# Tuning a minibinder against the endoribonuclease YbeY

The target is YbeY from Candidatus Yanofskybacteria, possibly just one domain of it: MLDLTFNNLTADKKYGIGFFKKTIGAAIKEAGLRSAGVELSINLVGEGRIRSLNKKYRGKNKTTDVLSFPLQEKLDAKALKGGILSLGDIFLSLPVAKKYAARQGVGLDYEVSFLTVHGFLHLLGYDHEKSSLEKQKMFSLQDKILNKLDF

The starting design is a 71-residue minibinder: QPEPEFVSEAIDAHLYRAVKFFAVKNGISEREFSEFWDFVMEKAGTPEAKYWISIDEELIRALYEEFKRSR

A model of the two together, with the target as the first chain:
Amino acid sequence: MLDLTFNNLTADKKYGIGFFKKTIGAAIKEAGLRSAGVELSINLVGEGRIRSLNKKYRGKNKTTDVLSFPLQEKLDAKALKGGILSLGDIFLSLPVAKKYAARQGVGLDYEVSFLTVHGFLHLLGYDHEKSSLEKQKMFSLQDKILNKLDF
Amino acid sequence: QPEPEFVSEAIDAHLYRAVKFFAVKNGISEREFSEFWDFVMEKAGTPEAKYWISIDEELIRALYEEFKRSR
């Protein structure tokens, strides 16, 4: 079961809750969470709001593409067996996603899904600061999830 | 107050995606991809990486040529 709260705080209404339910649903399946209840929020914001969040919570006065705020410090196997996982919040900057999609020659739907999956894996406690191997494991899973989605 | 553990992880994820696309496009073996990825991560840790504004094929090709010279 997925309980997704969706807030669009931008003027661009292209993406609705259905788009993100598909993306998160694929991520839940590939991450092996199908038997758990999962809840999280996804919040679309502009460059200014995400810069403010980045400054306040990360100490960086720079815009960014996605920020994740986990409610769980660690997800262990016991937390993943059943019940409801309250994962936290994802903030995604739609203007930044548009910029990166154009620069990298990829479709906007792909980039928005890419950033959503990236933020979701952070909520699950994937941590790529530790080693090159841990980065590769996270990004390989991210790649697998995105390959299950139609673009 | 603790420093945030995550600088935007999207830059590293975008680097991985770009390096992976480059490797597939150019027929680079899995072994060489792994060595090149380690090289890219080493370079991403240097002060010069703050000037990597665009993660595009031009950047990855330049890094690959540097990687090949360093072998």

The site combines a loop running from K60 to D65 with helical surfaces carrying Y100, F114, H118 and F139. At the start, the binder's N-terminal loop reaches from that target loop to H118, H122 and H128, while its first helix lies across F114 and F139. All structures here are predicted, and every verdict on binding is computed from them rather than measured.

Each trial alters the current lead, initially the starting design, and is compared with it.

## The F139 patch and the N-terminal loop

What happens when the binder takes Y16V and W37T together? Predicted affinity is far lower. Y16 in helix 1 and W37 in helix 2 both rest against the target's F139, and with two small side chains in their place, no reliable complex emerges. Losing aromatic surface around F139 is a plausible cause, though the two changes cannot be judged separately here.

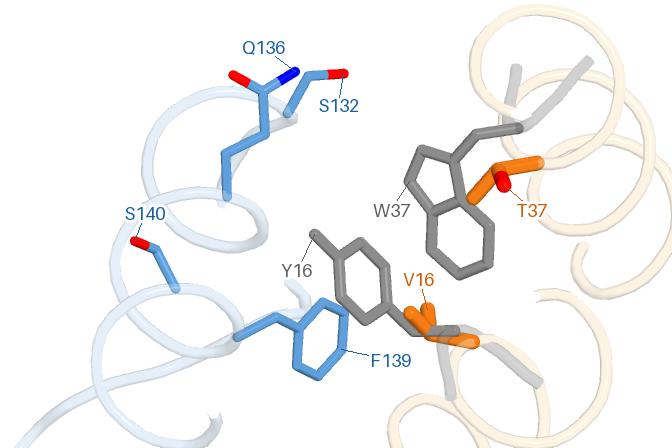
Y16V and W37T near the target's Q136 and F139, with old side chains in gray, new ones in orange and target residues in blue. The close-ups each come from a single predicted structure, whose polar contacts are dashed; a bond that most other predictions lack is treated as absent in the text.

Does E5D, which shortens an acid in the binder's N-terminal loop, make a difference? The modelled interaction stays about the same. E5 has no consistent partner, whereas D5 forms a salt bridge with the target's R51 and a backbone hydrogen bond with T63. Nearby, the binder's E3 and P4 engage K62, and its E9 meets L67. These new contacts bring no net benefit, and the lead is unchanged.

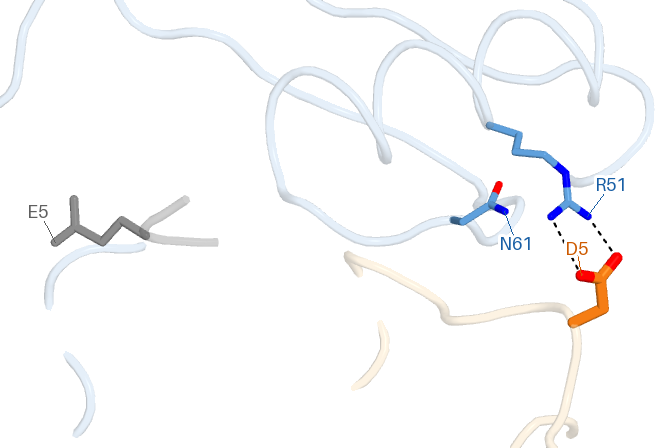
E5D with the target's R51 and N61, the old binder laid onto the new pose.

How about histidine at the same spot, E5H? This is predicted to diminish binding. The glutamate has no steady contact to lose, yet the variant cannot be placed on the target with confidence. The contacts offer no explanation, although the loop's negative charge may matter.

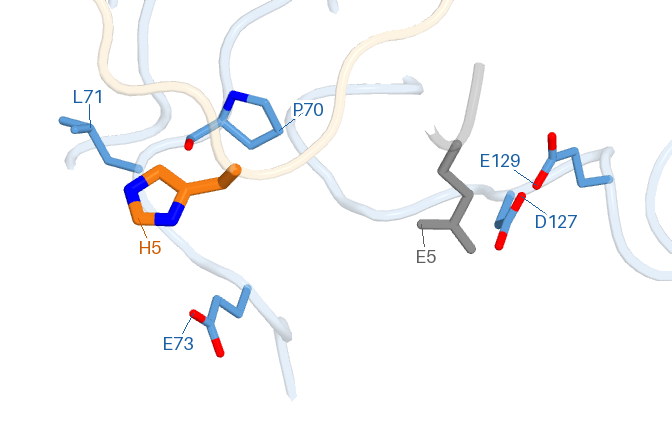
E5H laid onto the earlier design's pose, near the target's P70, L71, E73 and D127.

What does Y16L do on its own? The modelled interaction gets weaker. Tyrosine packs against the target's F139, while the leucine variant has no dependable pose. Leucine is hydrophobic too, so the inference is that this position benefits from a broad, flat ring.

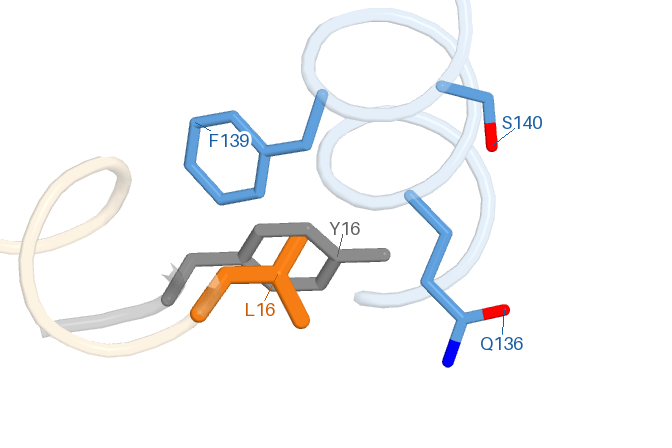
Y16L beside the target's Q136, F139 and S140.

And E9L, further along the binder's loop? Predicted affinity drops. E9 lies against the target's H122 and H128, and the model loses confidence in the complex once leucine replaces it. A purely hydrocarbon side chain may be a poor match for these polar surroundings.

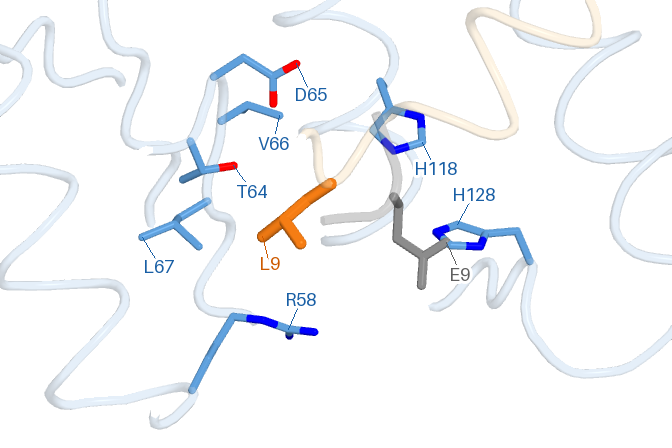
E9L with the target's R58, D65, V66, H118 and H128.

What if E5R reverses the charge at position 5? This is predicted to diminish binding. As with histidine, a residue without a regular partner gives way to a variant without a trustworthy pose. Aspartate is tolerated where these two are not, which suggests a preference for an acid, perhaps because the target has several lysines and arginines within the loop's reach.

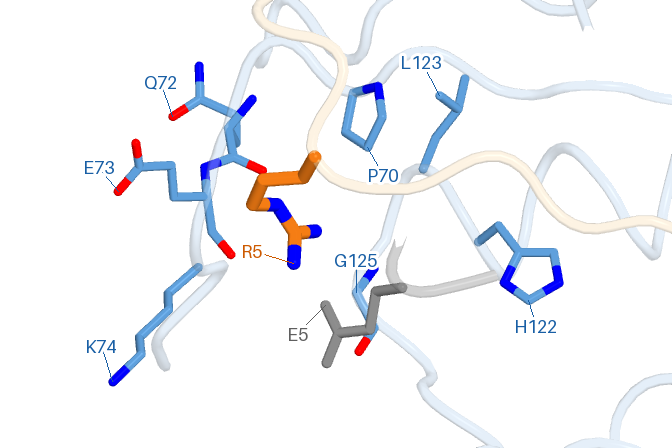
E5R laid onto the earlier design's pose, near the target's P70, E73, K74 and H122.

## Helix 3 and the loop near H118

How does the design respond to I55T in helix 3? The modelled interaction gets much stronger. I55 makes a backbone hydrogen bond to the target's Q104, whereas the smaller, more polar threonine packs against R103. The neighbourhood adjusts as well: the binder's S54 now supplies a backbone hydrogen bond to Q104, Y51 settles on Y100, and E5 gains a salt bridge with K99.

Threonine probably lets helix 3 sit more comfortably against this partly polar surface, with effects that reach the N-terminal loop. The I55T design becomes the current lead.

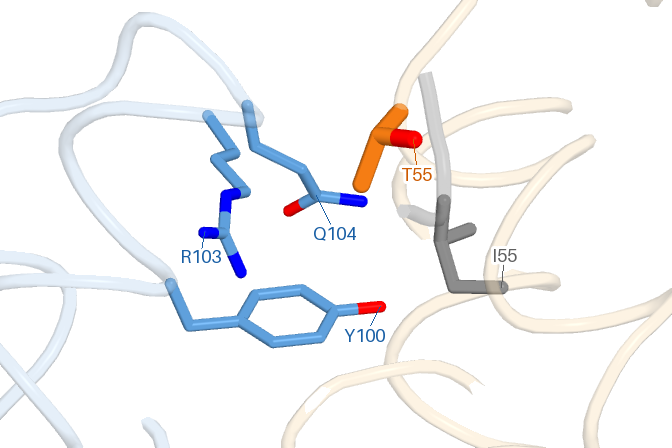
I55T beside the target's Y100, R103 and Q104.

What comes of A10H, just ahead of the binder's first helix? Predicted affinity falls sharply. Alanine sits against the target's H118. Histidine keeps that contact, adds packing on V66, and hydrogen bonds to both H118 and the V66 backbone.

The cost appears next door. The binder's V7 loses its backbone hydrogen bond to T64, and E9 loses those to T64 and D65, turning to N54 and K62 instead. The larger side chain seems to push the loop out of register, and its own new bonds do not make up for that.

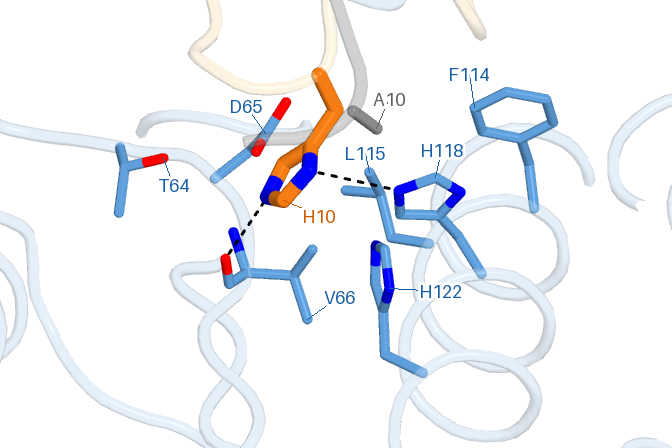
A10H among the target's T64, D65, V66 and H118.

How do E5A and Y16K fare as a pair? They are predicted to diminish binding greatly. In the current lead, E5 forms salt bridges with the target's K99 and R103, and Y16 covers F139. The variant has neither the acid nor the ring, and no convincing pose. Either loss could be responsible.

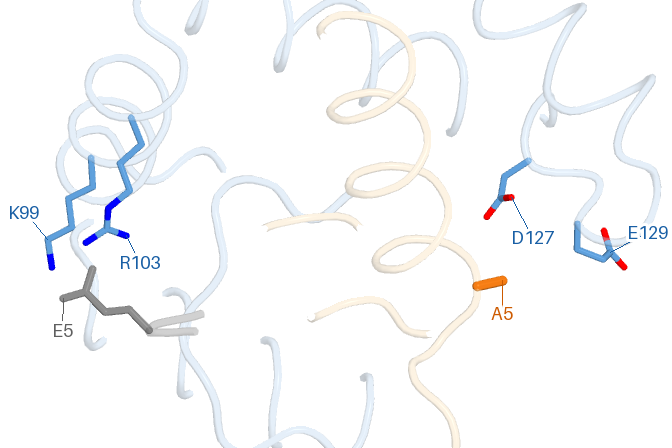
E5A laid onto the earlier design's pose, with the target's K99 and R103.

What about an aromatic ring in the loop, with E9F? The modelled interaction is much weaker. In this lead, E9 pairs with the target's R58, packs on V66 and L67, and makes backbone hydrogen bonds to T64 and D65. With phenylalanine, the placement becomes uncertain. Both hydrophobic replacements tried here fare poorly, so the position appears to favor a polar or charged side chain.

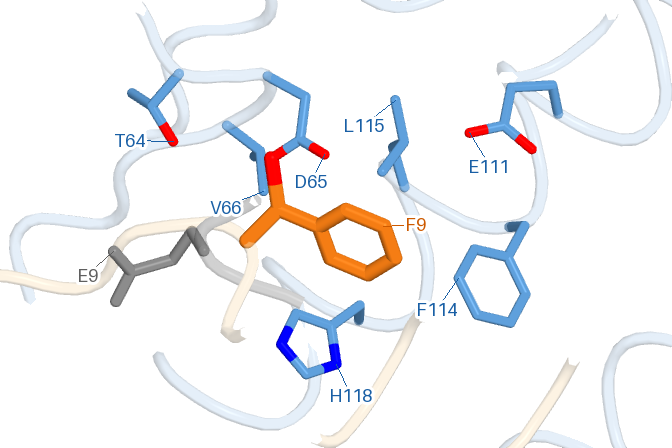
E9F with the target's T64, D65, V66 and H118.

## Along the target's K62 loop and the helices beside it

What follows from combining V7E in the binder's loop with L59K in helix 4? Predicted affinity is higher. V7 offers only a backbone hydrogen bond to the target's T64. E7 retains it, adds a backbone-to-backbone bond with T63, and lies against K62, whose positive charge should suit a glutamate. Position 59 has no lasting target contact as either leucine or lysine.

The visible gains are at position 7, but neither change is tested alone, so the credit stays with the pair. Both are carried into the new lead.

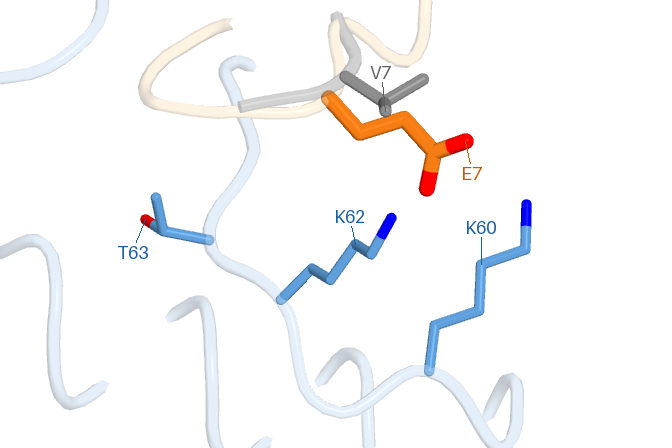
V7E beside the target's K60, K62 and T63.

Does F33M in helix 2 matter? Predicted binding is essentially unchanged. F33 only grazes the target's Q136, and methionine makes no stable contact, although the binder's D38 picks up a hydrogen bond to Q136. The ring seems to contribute little at this edge of the interface. The lead keeps F33.

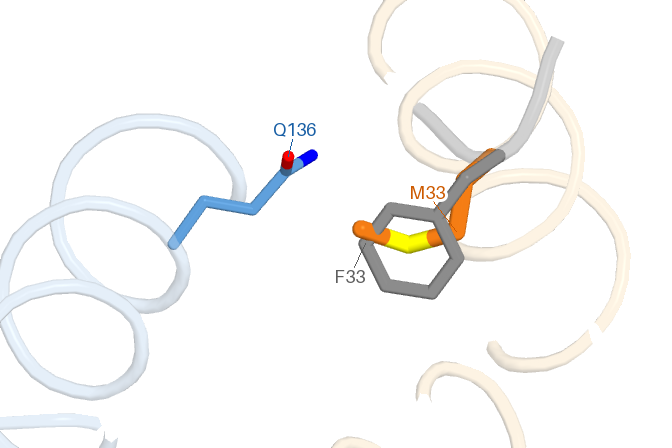
F33M near the target's Q136.

What is the effect of Y51M in helix 3? The modelled interaction gets far weaker. Tyrosine packs on the target's Y100 and hydrogen bonds to R103. Methionine still reaches Y100 but loses the hydrogen bond. A rigid ring with a polar tip likely suits these two neighbours better than a flexible chain, though the trial cannot separate the value of the ring from that of the hydroxyl.

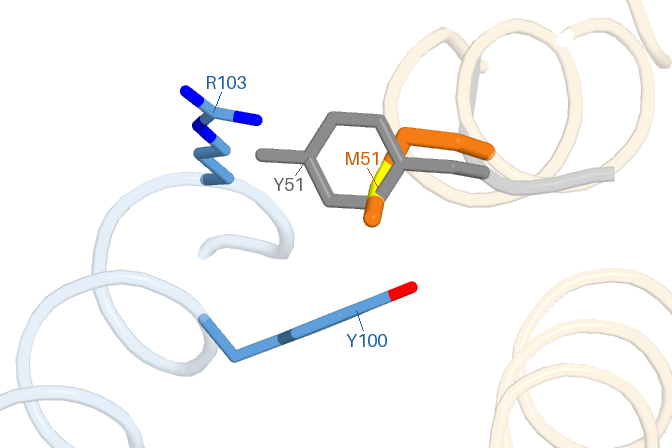
Y51M beside the target's Y100 and R103.

How does E5D behave in the current lead, alongside T46G? Predicted affinity holds about level. Aspartate preserves the salt bridge with the target's K99 but also comes close to the like-charged E47. The binder's F6 gains packing on K99, while E9 loses its salt bridge with R58. Position 46, in a binder loop, stays clear of the target either way. Gains and losses may cancel, and neither change is kept.

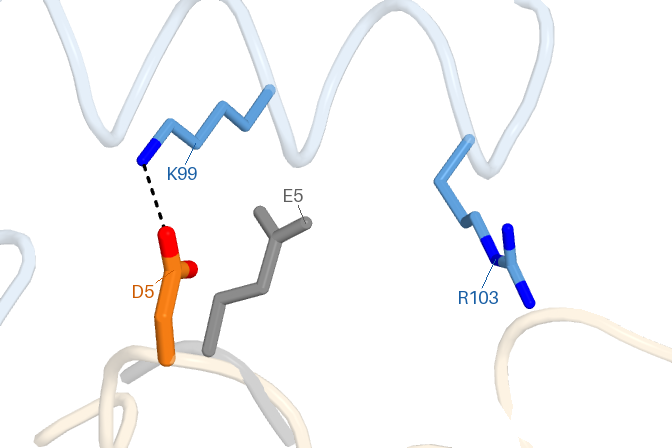
E5D with the target's K99 and R103.

## Helix 1 and the loop leading into it

Where do E7D and A13M take the design? Together they are predicted to diminish binding substantially. The shorter D7 keeps the backbone bond with the target's T63 but loses the contacts with K62 and T64. In helix 1, A13 fits against F114 and F139, and methionine extends that reach to L115 and H118.

Elsewhere, three binder residues lose partners: E5 parts from K99, D12 from F139 and D38 from S132. Methionine may prop the helix away from the surface, or aspartate may loosen the loop, and this pairing cannot tell the two apart.

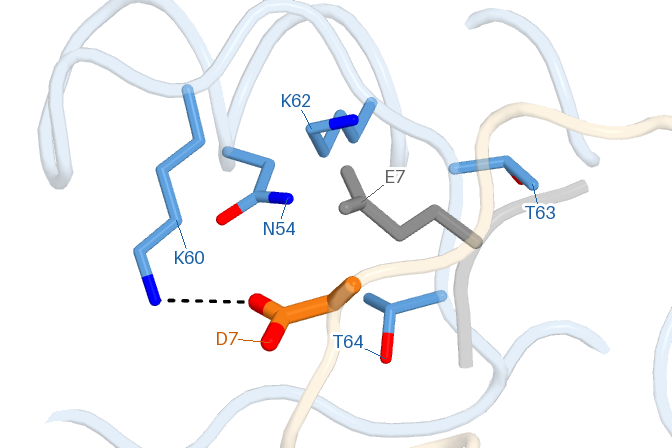
E7D with the target's K62, T63 and T64.

What does Y16W do at the F139 patch? It is predicted to boost binding. Tyrosine touches the target's Q136 and F139, while tryptophan stays on F139 and trades Q136 for S140 and D143. Its double ring can cover more of that helix. This fits the poorer results with leucine and with the pairs containing valine or lysine: position 16 appears to reward a large aromatic face. Y16W joins the lead.

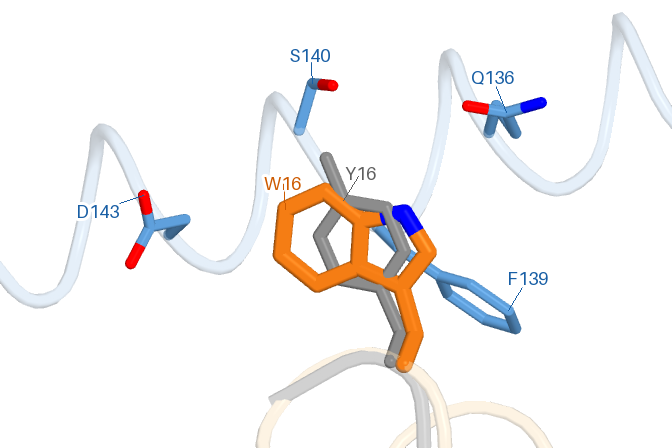
Y16W beside the target's Q136, F139, S140 and D143.

And F6Q, back in the N-terminal loop? Predicted affinity is lower. In the current lead, F6 nestles among the target's T63, V96, K99 and Y100, whereas glutamine merely brushes Y100. The binder's H14 also loses a backbone hydrogen bond to Q104. The phenyl ring probably anchors the loop in a way that a flexible, polar side chain cannot, and F6 stays.

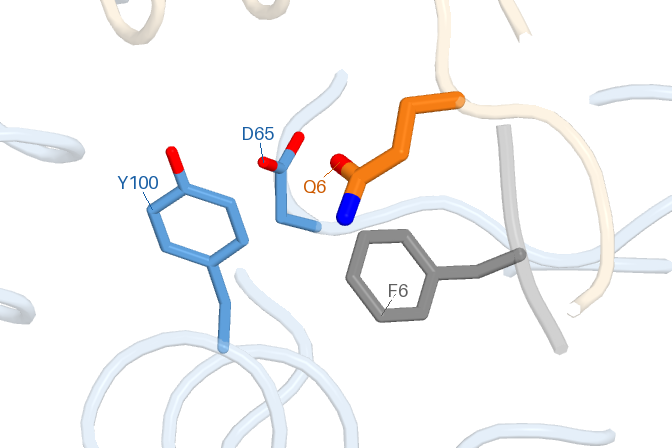
F6Q with the target's D65 and Y100, the old binder laid onto the new pose.

## What YbeY wants from a binder

The best design carries V7E, Y16W, I55T and L59K. Its predicted affinity is far higher than the starting design's, and its interface is modelled with confidence.

Its sequence is: QPEPEFESEAIDAHLWRAVKFFAVKNGISEREFSEFWDFVMEKAGTPEAKYWISTDEEKIRALYEEFKRSR

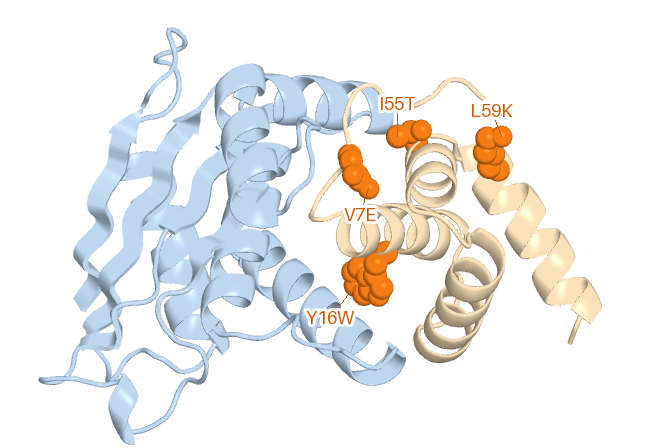
The final complex, with the target in pale blue, the binder in pale orange and the side chains that differ from the start as orange spheres.

The predictions favor aromatic side chains at three anchors: binder position 16 on the target's F139, ideally tryptophan; F6 beside V96 and Y100; and Y51 on Y100. Next to Y51, threonine suits position 55 much better than isoleucine, packing on Y100 and R103. The binder's W37 also covers F139, though it is never changed alone. Its H14 and R17 engage E111 and F114, and its D12 pairs with K135, but these three go untested.

In the N-terminal loop, the models favor an acid at position 5 near K99, and glutamates at 7 and 9, whose backbones hydrogen bond to the target's T63 to D65 stretch. The evidence for E7 comes only from paired changes. Alanine suits position 10 against H118 and, less certainly, position 13 against F114 and F139.

The predictions argue against giving up the aromatic anchors, putting histidine or arginine at 5, making 9 hydrophobic, or crowding 10. Extra contacts from one side chain appear to be worth having only when the loop's backbone bonds and the surrounding packing survive.